# Mutating a nanobody against archaeal ribosomal protein eS17

Target, small ribosomal subunit protein eS17 from Archaea: MGKVRPRLVKRAAEQMVEKHPAKFSEEFGNNKKSVSALLEVPSKRVRNMIAGYTTRLVKQDKRKQQ

Starting nanobody, numbered sequentially along the chain: QVQLQESGGGLVQAGGSLRLSCAASGYTSSIDFMGWYRQAPGKEREFVAAISRGGFSLYADSVKGRFTISRDNAKNTVYLQMNSLKPEDTAVYYCAAISLSSDKPDYWGQGTQVTVSS

The two are predicted to dock like this:
Amino acid sequence: MGKVRPRLVKRAAEQMVEKHPAKFSEEFGNNKKSVSALLEVPSKRVRNMIAGYTTRLVKQDKRKQQ
Amino acid sequence: QVQLQESGGGLVQAGGSLRLSCAASGYTSSIDFMGWYRQAPGKEREFVAAISRGGFSLYADSVKGRFTISRDNAKNTVYLQMNSLKPEDTAVYYCAAISLSSDKPDYWGQGTQVTVSS
């Protein structure tokens, strides 16, 4: 069946950065805090997976702007 | 165990609106997202919308601006307001309760038919 969890993690990261660009940076530690605030009580594994995607997205966005 | 009960499906003309509801019962503390997927005949089930416990909402590109997901935390119920419906929105809509932790199952409703006539 479809891969619901991996796709949902990616979607969440993309739309978090889209909707709250000022809350995300190139720093993974900052992004963990922002993800925790938006998801309410996520597991460390889930928080870290989403935060990793958000960090990658911010770095990609800044490369494109330069 | 989590049980999901959908309601609100039906037949509507293009341009019309429907509101879907999904009530969750059972032990829901491990659920990170509740939301909606849909499946048209001959197609794979696709993501429509989801909302986190904290109220963060997600949408598929094809429904952004037309659909709105919301939740009533006191009733463990999510709603999908579907406006400006198109024939391509025709599908069985499934409520889903998803834990992003890999050690918990996902839960699905039985589905409700939405049919949009031209």

Every structure and binding verdict here comes from computation rather than experiment.

## Trial 1: F56Q, L58F

Q: How do F56Q and L58F affect complex formation?

A: It is predicted to be strongly disfavoured, with no reliable pose. In the template (the best design so far), CDR2's F56 packs against target Q15, M16, K19 and H20, and L58 against target A12 and Q15. Polar glutamine may replace the ring poorly.

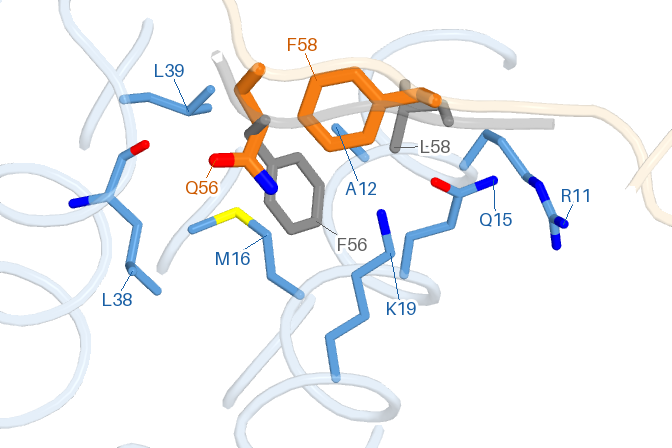
L58F and F56Q (old side chains gray, new orange) with target Q15, M16 and K19 (blue). Each close-up shows one of several predicted models, with close polar atoms joined by dashes; some don't hold up in repeat predictions, and the text doesn't count them.

## Trial 2: F33H, A50L

Q: What would you expect from F33H with A50L?

A: Expect much weaker binding and an uncertain pose. CDR1's F33 covers target L8 and L39, while CDR2's A50 grazes target L8. Histidine may be too polar there, or leucine too bulky.

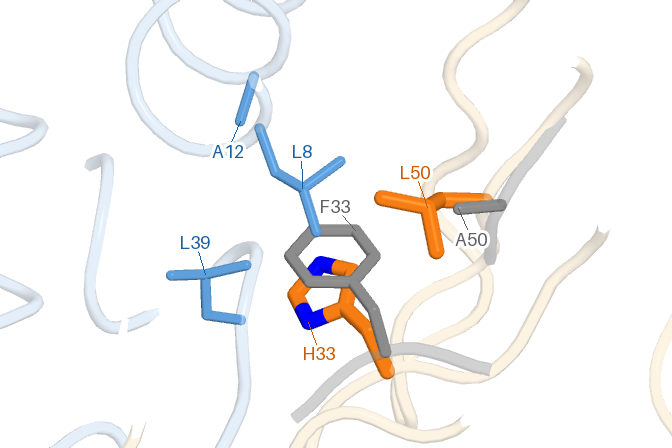
F33H and A50L, overlaid on the template's pose, with target L8 and L39.

## Trial 3: G54A, D106I

Q: Do G54A and D106I push affinity up or down?

A: Up, by prediction, making this the template. CDR2's A54 packs on target L39 and E40, which glycine only brushed. In CDR3, I106 trades a salt bridge with target R5 for packing on target V4 and R5. Either nonpolar addition could be responsible.

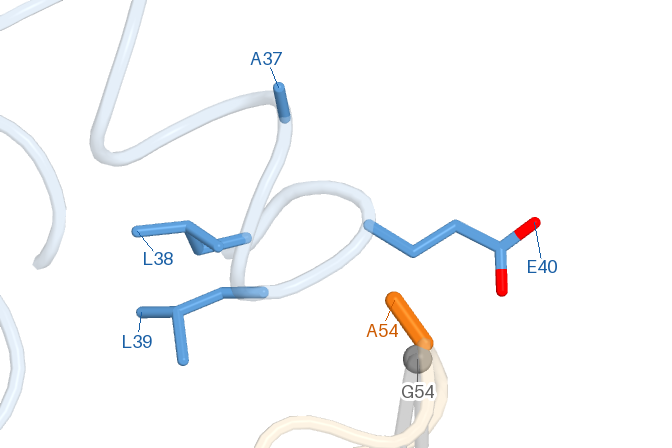
G54A with target L39 and E40.

## Trial 4: L100W, K104W

Q: Do L100W and K104W cost any binding?

A: Yes, a large loss is predicted. In CDR3, W100 extends leucine's contacts with target L8, V9 and V46 to neighbours including L39 and I50. W104 swaps a backbone hydrogen bond to target R5 for packing on target M1. The pose shifts, suggesting too much bulk.

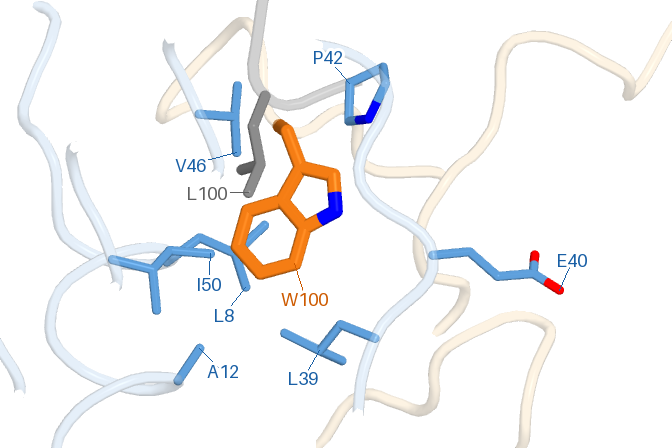
L100W with target L8, L39, V46 and I50.

## Trial 5: S57Y, I106D

Q: Could S57Y and I106D boost binding?

A: No, they are predicted to reduce it sharply. CDR2's Y57 keeps its backbone bond to target K19 and adds packing there. D106 restores the salt bridge to target R5 but gives up isoleucine's packing, which may matter more.

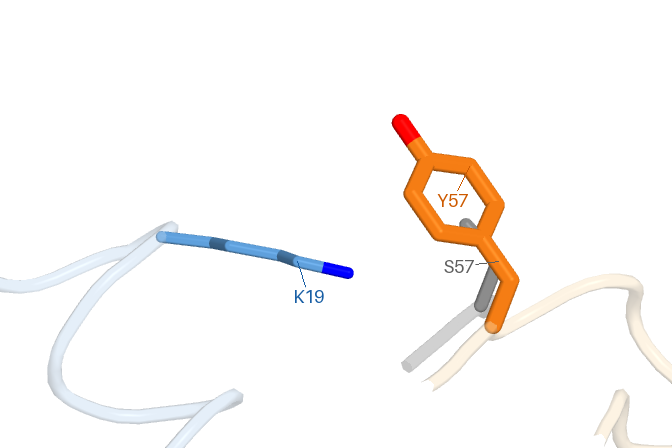
S57Y with target K19.

## Trial 6: L58F, I98W

Q: Do L58F and I98W damage the interface?

A: Yes, modelled binding suffers badly, and no convincing pose emerges. L58 sits against target A12 and Q15, and CDR3's I98 against target L8. Either larger replacement could crowd that helix.

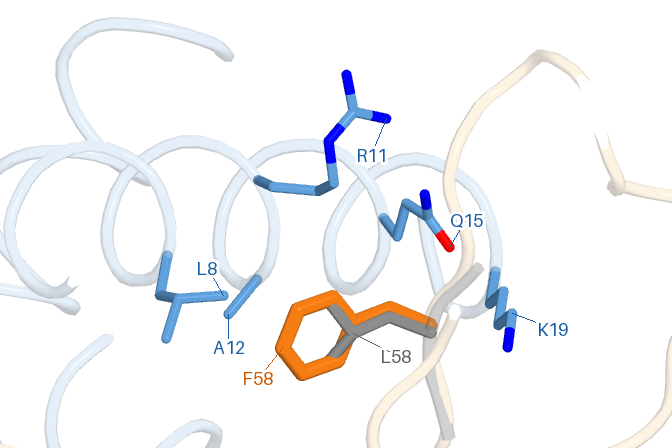
L58F with target L8, A12 and Q15.

## Trial 7: F33M, F56I, I98F, P105E

Q: Predict how these four mutations affect complex formation.

A: It is computed to be heavily disfavoured, without a dependable pose. The rings covering target L8 and L39 (F33) and target M16 and K19 (F56) both disappear, a plausible cause. Changes at I98 and at CDR3's P105, which skims target R5, may contribute.

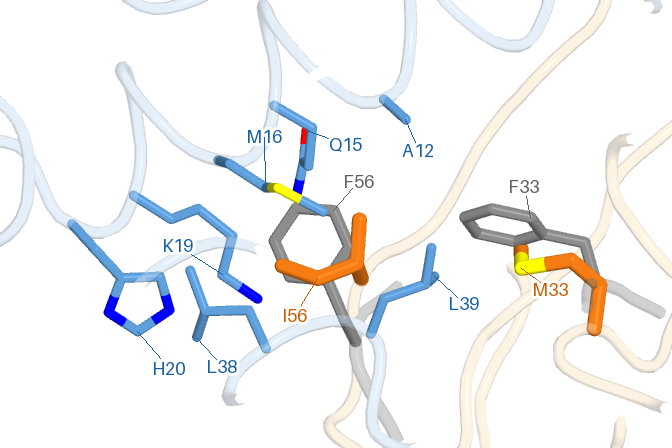
F56I and F33M with target M16, K19 and L39.

## Trial 8: D32L, S99K, K104D, P105Q

Q: What would you expect from this combination?

A: Expect far weaker binding. CDR1's L32 gains packing on target L39 and V41, but CDR3 positions 99 and 104 lose their backbone bonds to target R5, and Q105 makes no lasting contact. Loosening that loop probably outweighs the gain.

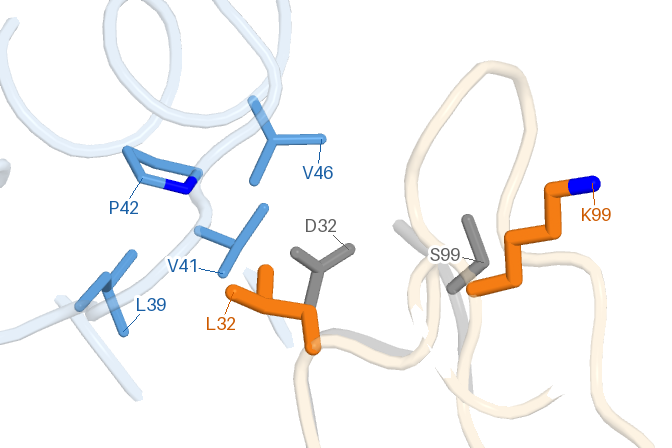
D32L and S99K with target L39 and V41.

## Trial 9: D32W, Y59S

Q: Which way do D32W and Y59S move affinity?

A: Down, in the prediction. Where D32 grazed target P42, tryptophan spreads over target L8, L39, V41, P42, V46 and I50. CDR2's S59 keeps the backbone bond to target Q15. Binder A54, F56 and L100 each lose a contact, so tryptophan may displace its neighbours.

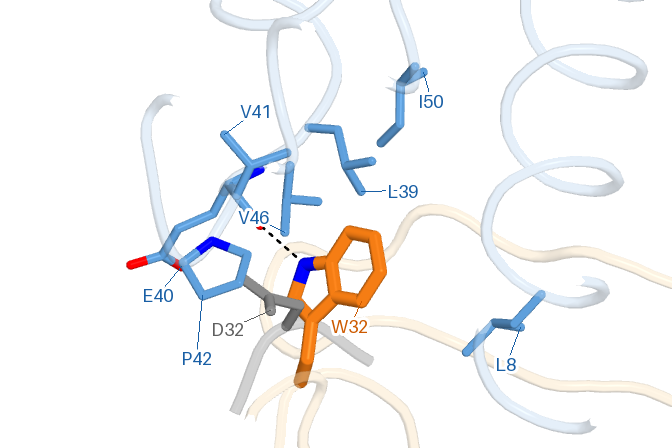
D32W with target L39, V41, P42 and V46.

## Trial 10: L58F, L100F

Q: Is there a binding cost to L58F with L100F?

A: No, predicted binding improves, and this becomes the template. F58 adds target L8 and R11 to leucine's contacts. F100 retains target L8, V9 and V46, adds R5 and M49, and forms a backbone bond to target R45. Both rings appear to fill available space, hinting that L58F's earlier partners caused those losses.

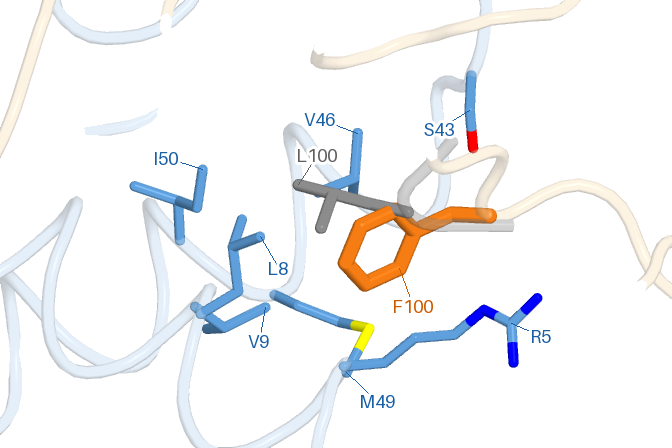
L100F with target R5, L8, V9, V46 and M49.

## Trial 11: R53W, F56I, S99D, F100L

Q: Could these mutations strengthen binding?

A: No, predicted binding falls steeply and the pose is unresolved. They alter CDR2's R53, against target P42, and S99, bonded to target R5. They also remove the rings on target M16 (F56) and M49 (F100), plausibly weakening two anchors.

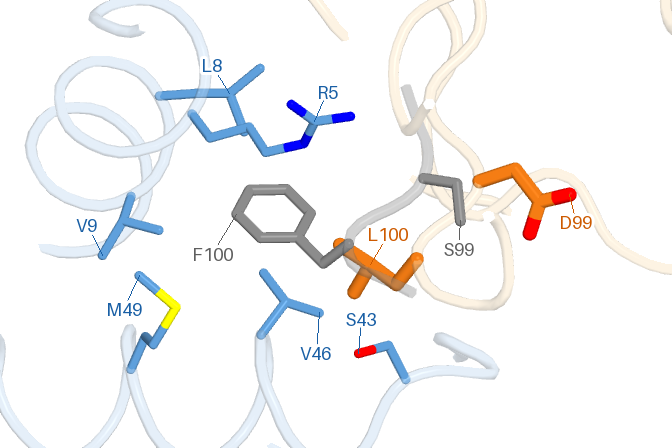
F100L and S99D, overlaid on the template's pose, with target R5, V46 and M49.

## Trial 12: S57P, K104E

Q: Do S57P and K104E harm the interface?

A: No, modelled binding holds about level, and the template stays. Proline, lacking a backbone NH, loses the bond to target K19, but binder F56 gains packing on target K19 and H20. E104 keeps the backbone bond to target R5 despite the reversed charge.

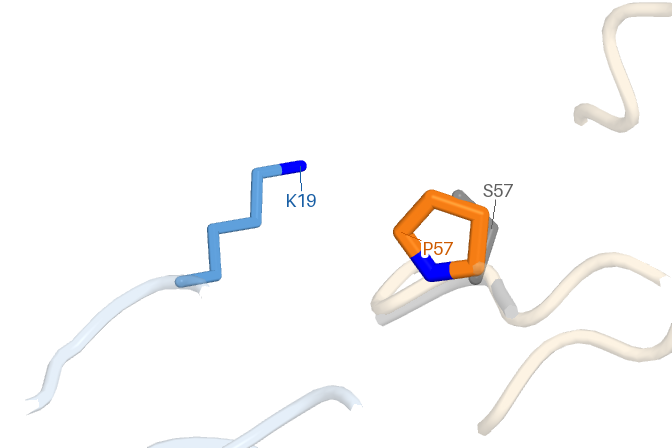
S57P with target K19.

## Trial 13: S99N, I106S

Q: What happens to complex formation with S99N and I106S?

A: It is predicted to be greatly disfavoured. S99's backbone bond to target R5 and I106's packing on target V4 and R5 both vanish. A new salt bridge between binder D61 and target R11 apparently cannot compensate.

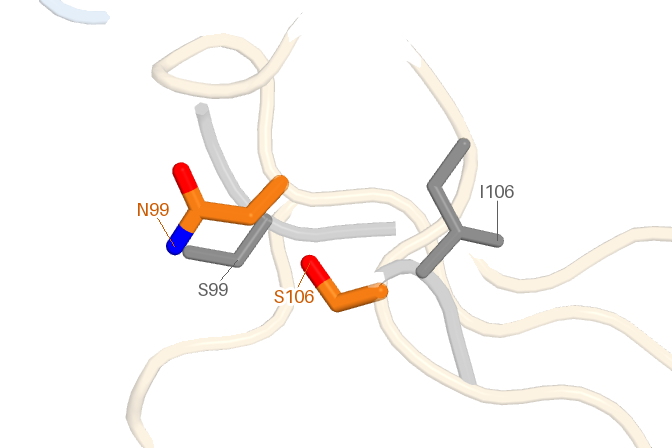
I106S and S99N, with the template overlaid on the variant's pose.

## Trial 14: S30G, A50V, S57P, K104E

Q: What would you expect from these four together?

A: Expect stronger binding; this becomes the template. V50 packs on target L8, where alanine had no steady contact, while CDR1's position 30 still just brushes target P42. S57P and K104E were roughly neutral together, so valine's added packing is the likeliest explanation, though S30G may help.

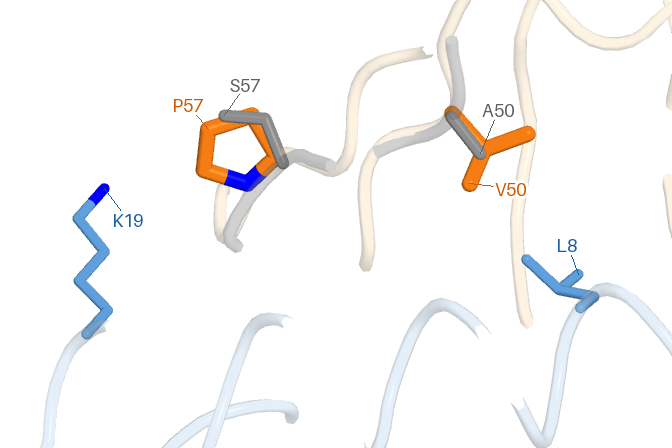
S57P and A50V with target L8 and K19.

## Trial 15: G30S, I31D, Y59L, S99G

Q: Does this set raise or lower affinity?

A: It lowers predicted affinity drastically, leaving no trustworthy pose. CDR1's G30 and I31 only skim target P42, while Y59 and S99 bond through their backbones to target Q15 and R5. These contacts do not identify a cause.

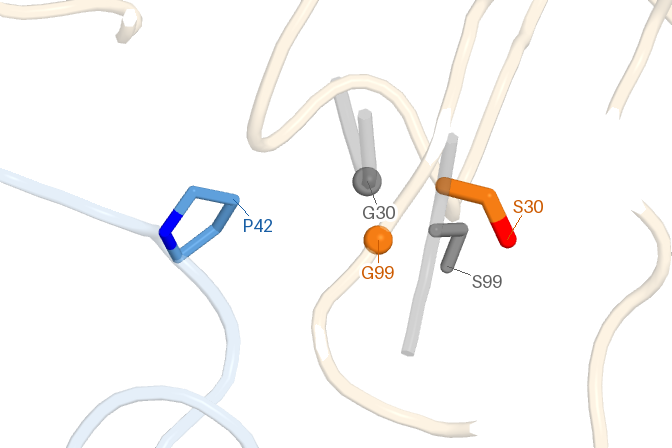
S99G and G30S, overlaid on the template's pose, with target P42.

## Trial 16: F100K, E104Y

Q: Do F100K and E104Y sacrifice any binding?

A: Yes, a great deal is predicted to go, along with any clear pose. Lysine brings positive charge to F100's hydrophobic site, flanked by target R5 and R45, probably a poor match. Tyrosine might also disturb position 104's backbone bond.

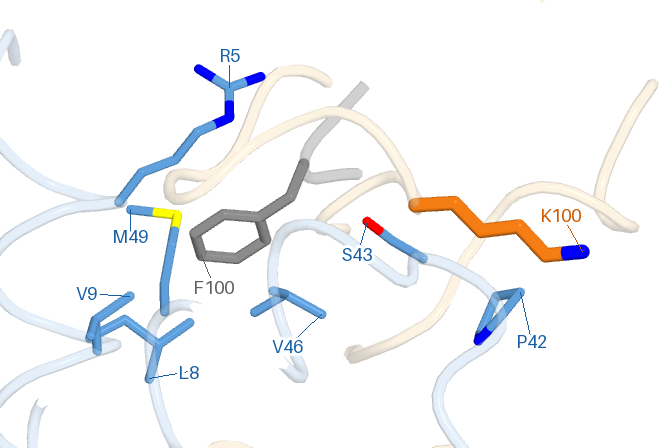
F100K, overlaid on the template's pose, with target R5, L8, V9 and V46.

## Trial 17: S52R, F56L

Q: Could S52R and F56L improve binding?

A: No, a severe drop is predicted, with no settled pose. CDR2's small S52 bonds to target L39's backbone, where arginine may not fit. Leucine may cover less of F56's patch: target M16, K19, H20, L38 and L39.

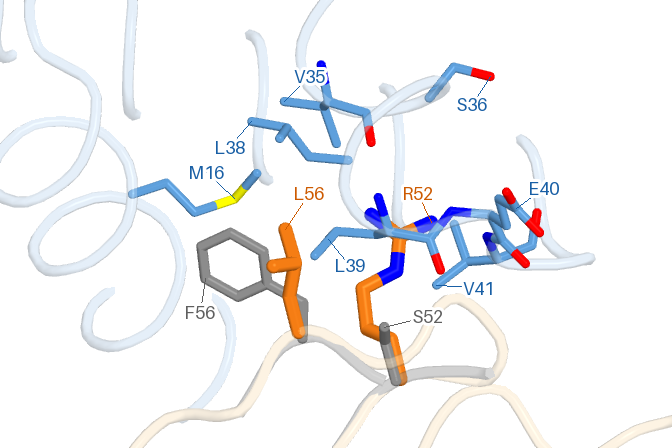
F56L and S52R, overlaid on the template's pose, with target M16, L38 and L39.

## Trial 18: A54R, F58L

Q: Do A54R and F58L impair the interface?

A: Yes, predicted binding suffers. R54 still packs on target L39 and E40 but loses the backbone bond to L39. L58 gains target R11 yet no longer reaches M16 or L39. The pose shifts and binder D32 loses contacts, suggesting a poorer fit.

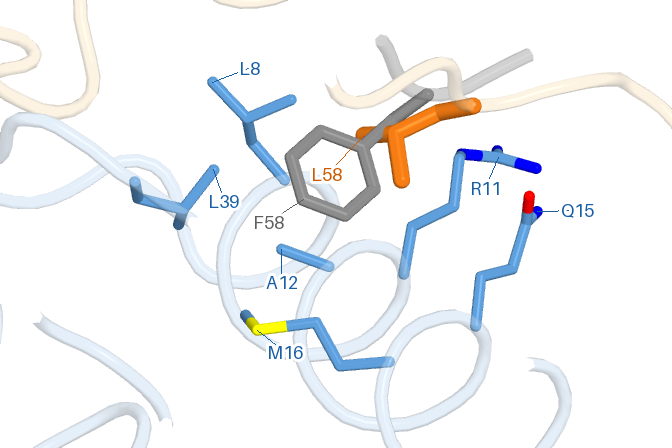
F58L with target R11, M16 and L39.

## What this target wants from a binder

The best design comes from trial 14 and is predicted to bind far better than the start, with a confidently modelled interface. It carries S30G, A50V, G54A, S57P, L58F, L100F, K104E and D106I.

Final sequence: QVQLQESGGGLVQAGGSLRLSCAASGYTSGIDFMGWYRQAPGKEREFVAVISRAGFPFYADSVKGRFTISRDNAKNTVYLQMNSLKPEDTAVYYCAAISFSSDEPIYWGQGTQVTVSS

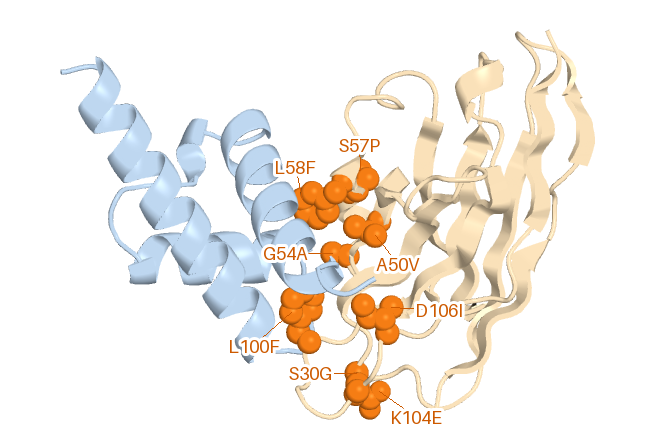
The final complex, with the target pale blue, the binder pale orange and mutated side chains as orange spheres.

The predictions favour phenylalanine at binder positions 33, 56, 58 and 100, covering the target's hydrophobic surface around L8, M16, L39 and V46. Aliphatic V50, I98 and I106 supply packing around target V4, R5 and L8. Small S52 and A54 suit the target loop at L39, and S99 and E104 hold target R5 through their backbones.

The predictions argue against replacing F56 or S99, putting polar residues at 33, 100 or 106, and placing tryptophan at 32, 98, 100 or 104. Because mutations always come in groups, each preference is an inference, but the pattern favours snug nonpolar packing that preserves the backbone bonds to target R5 and L39.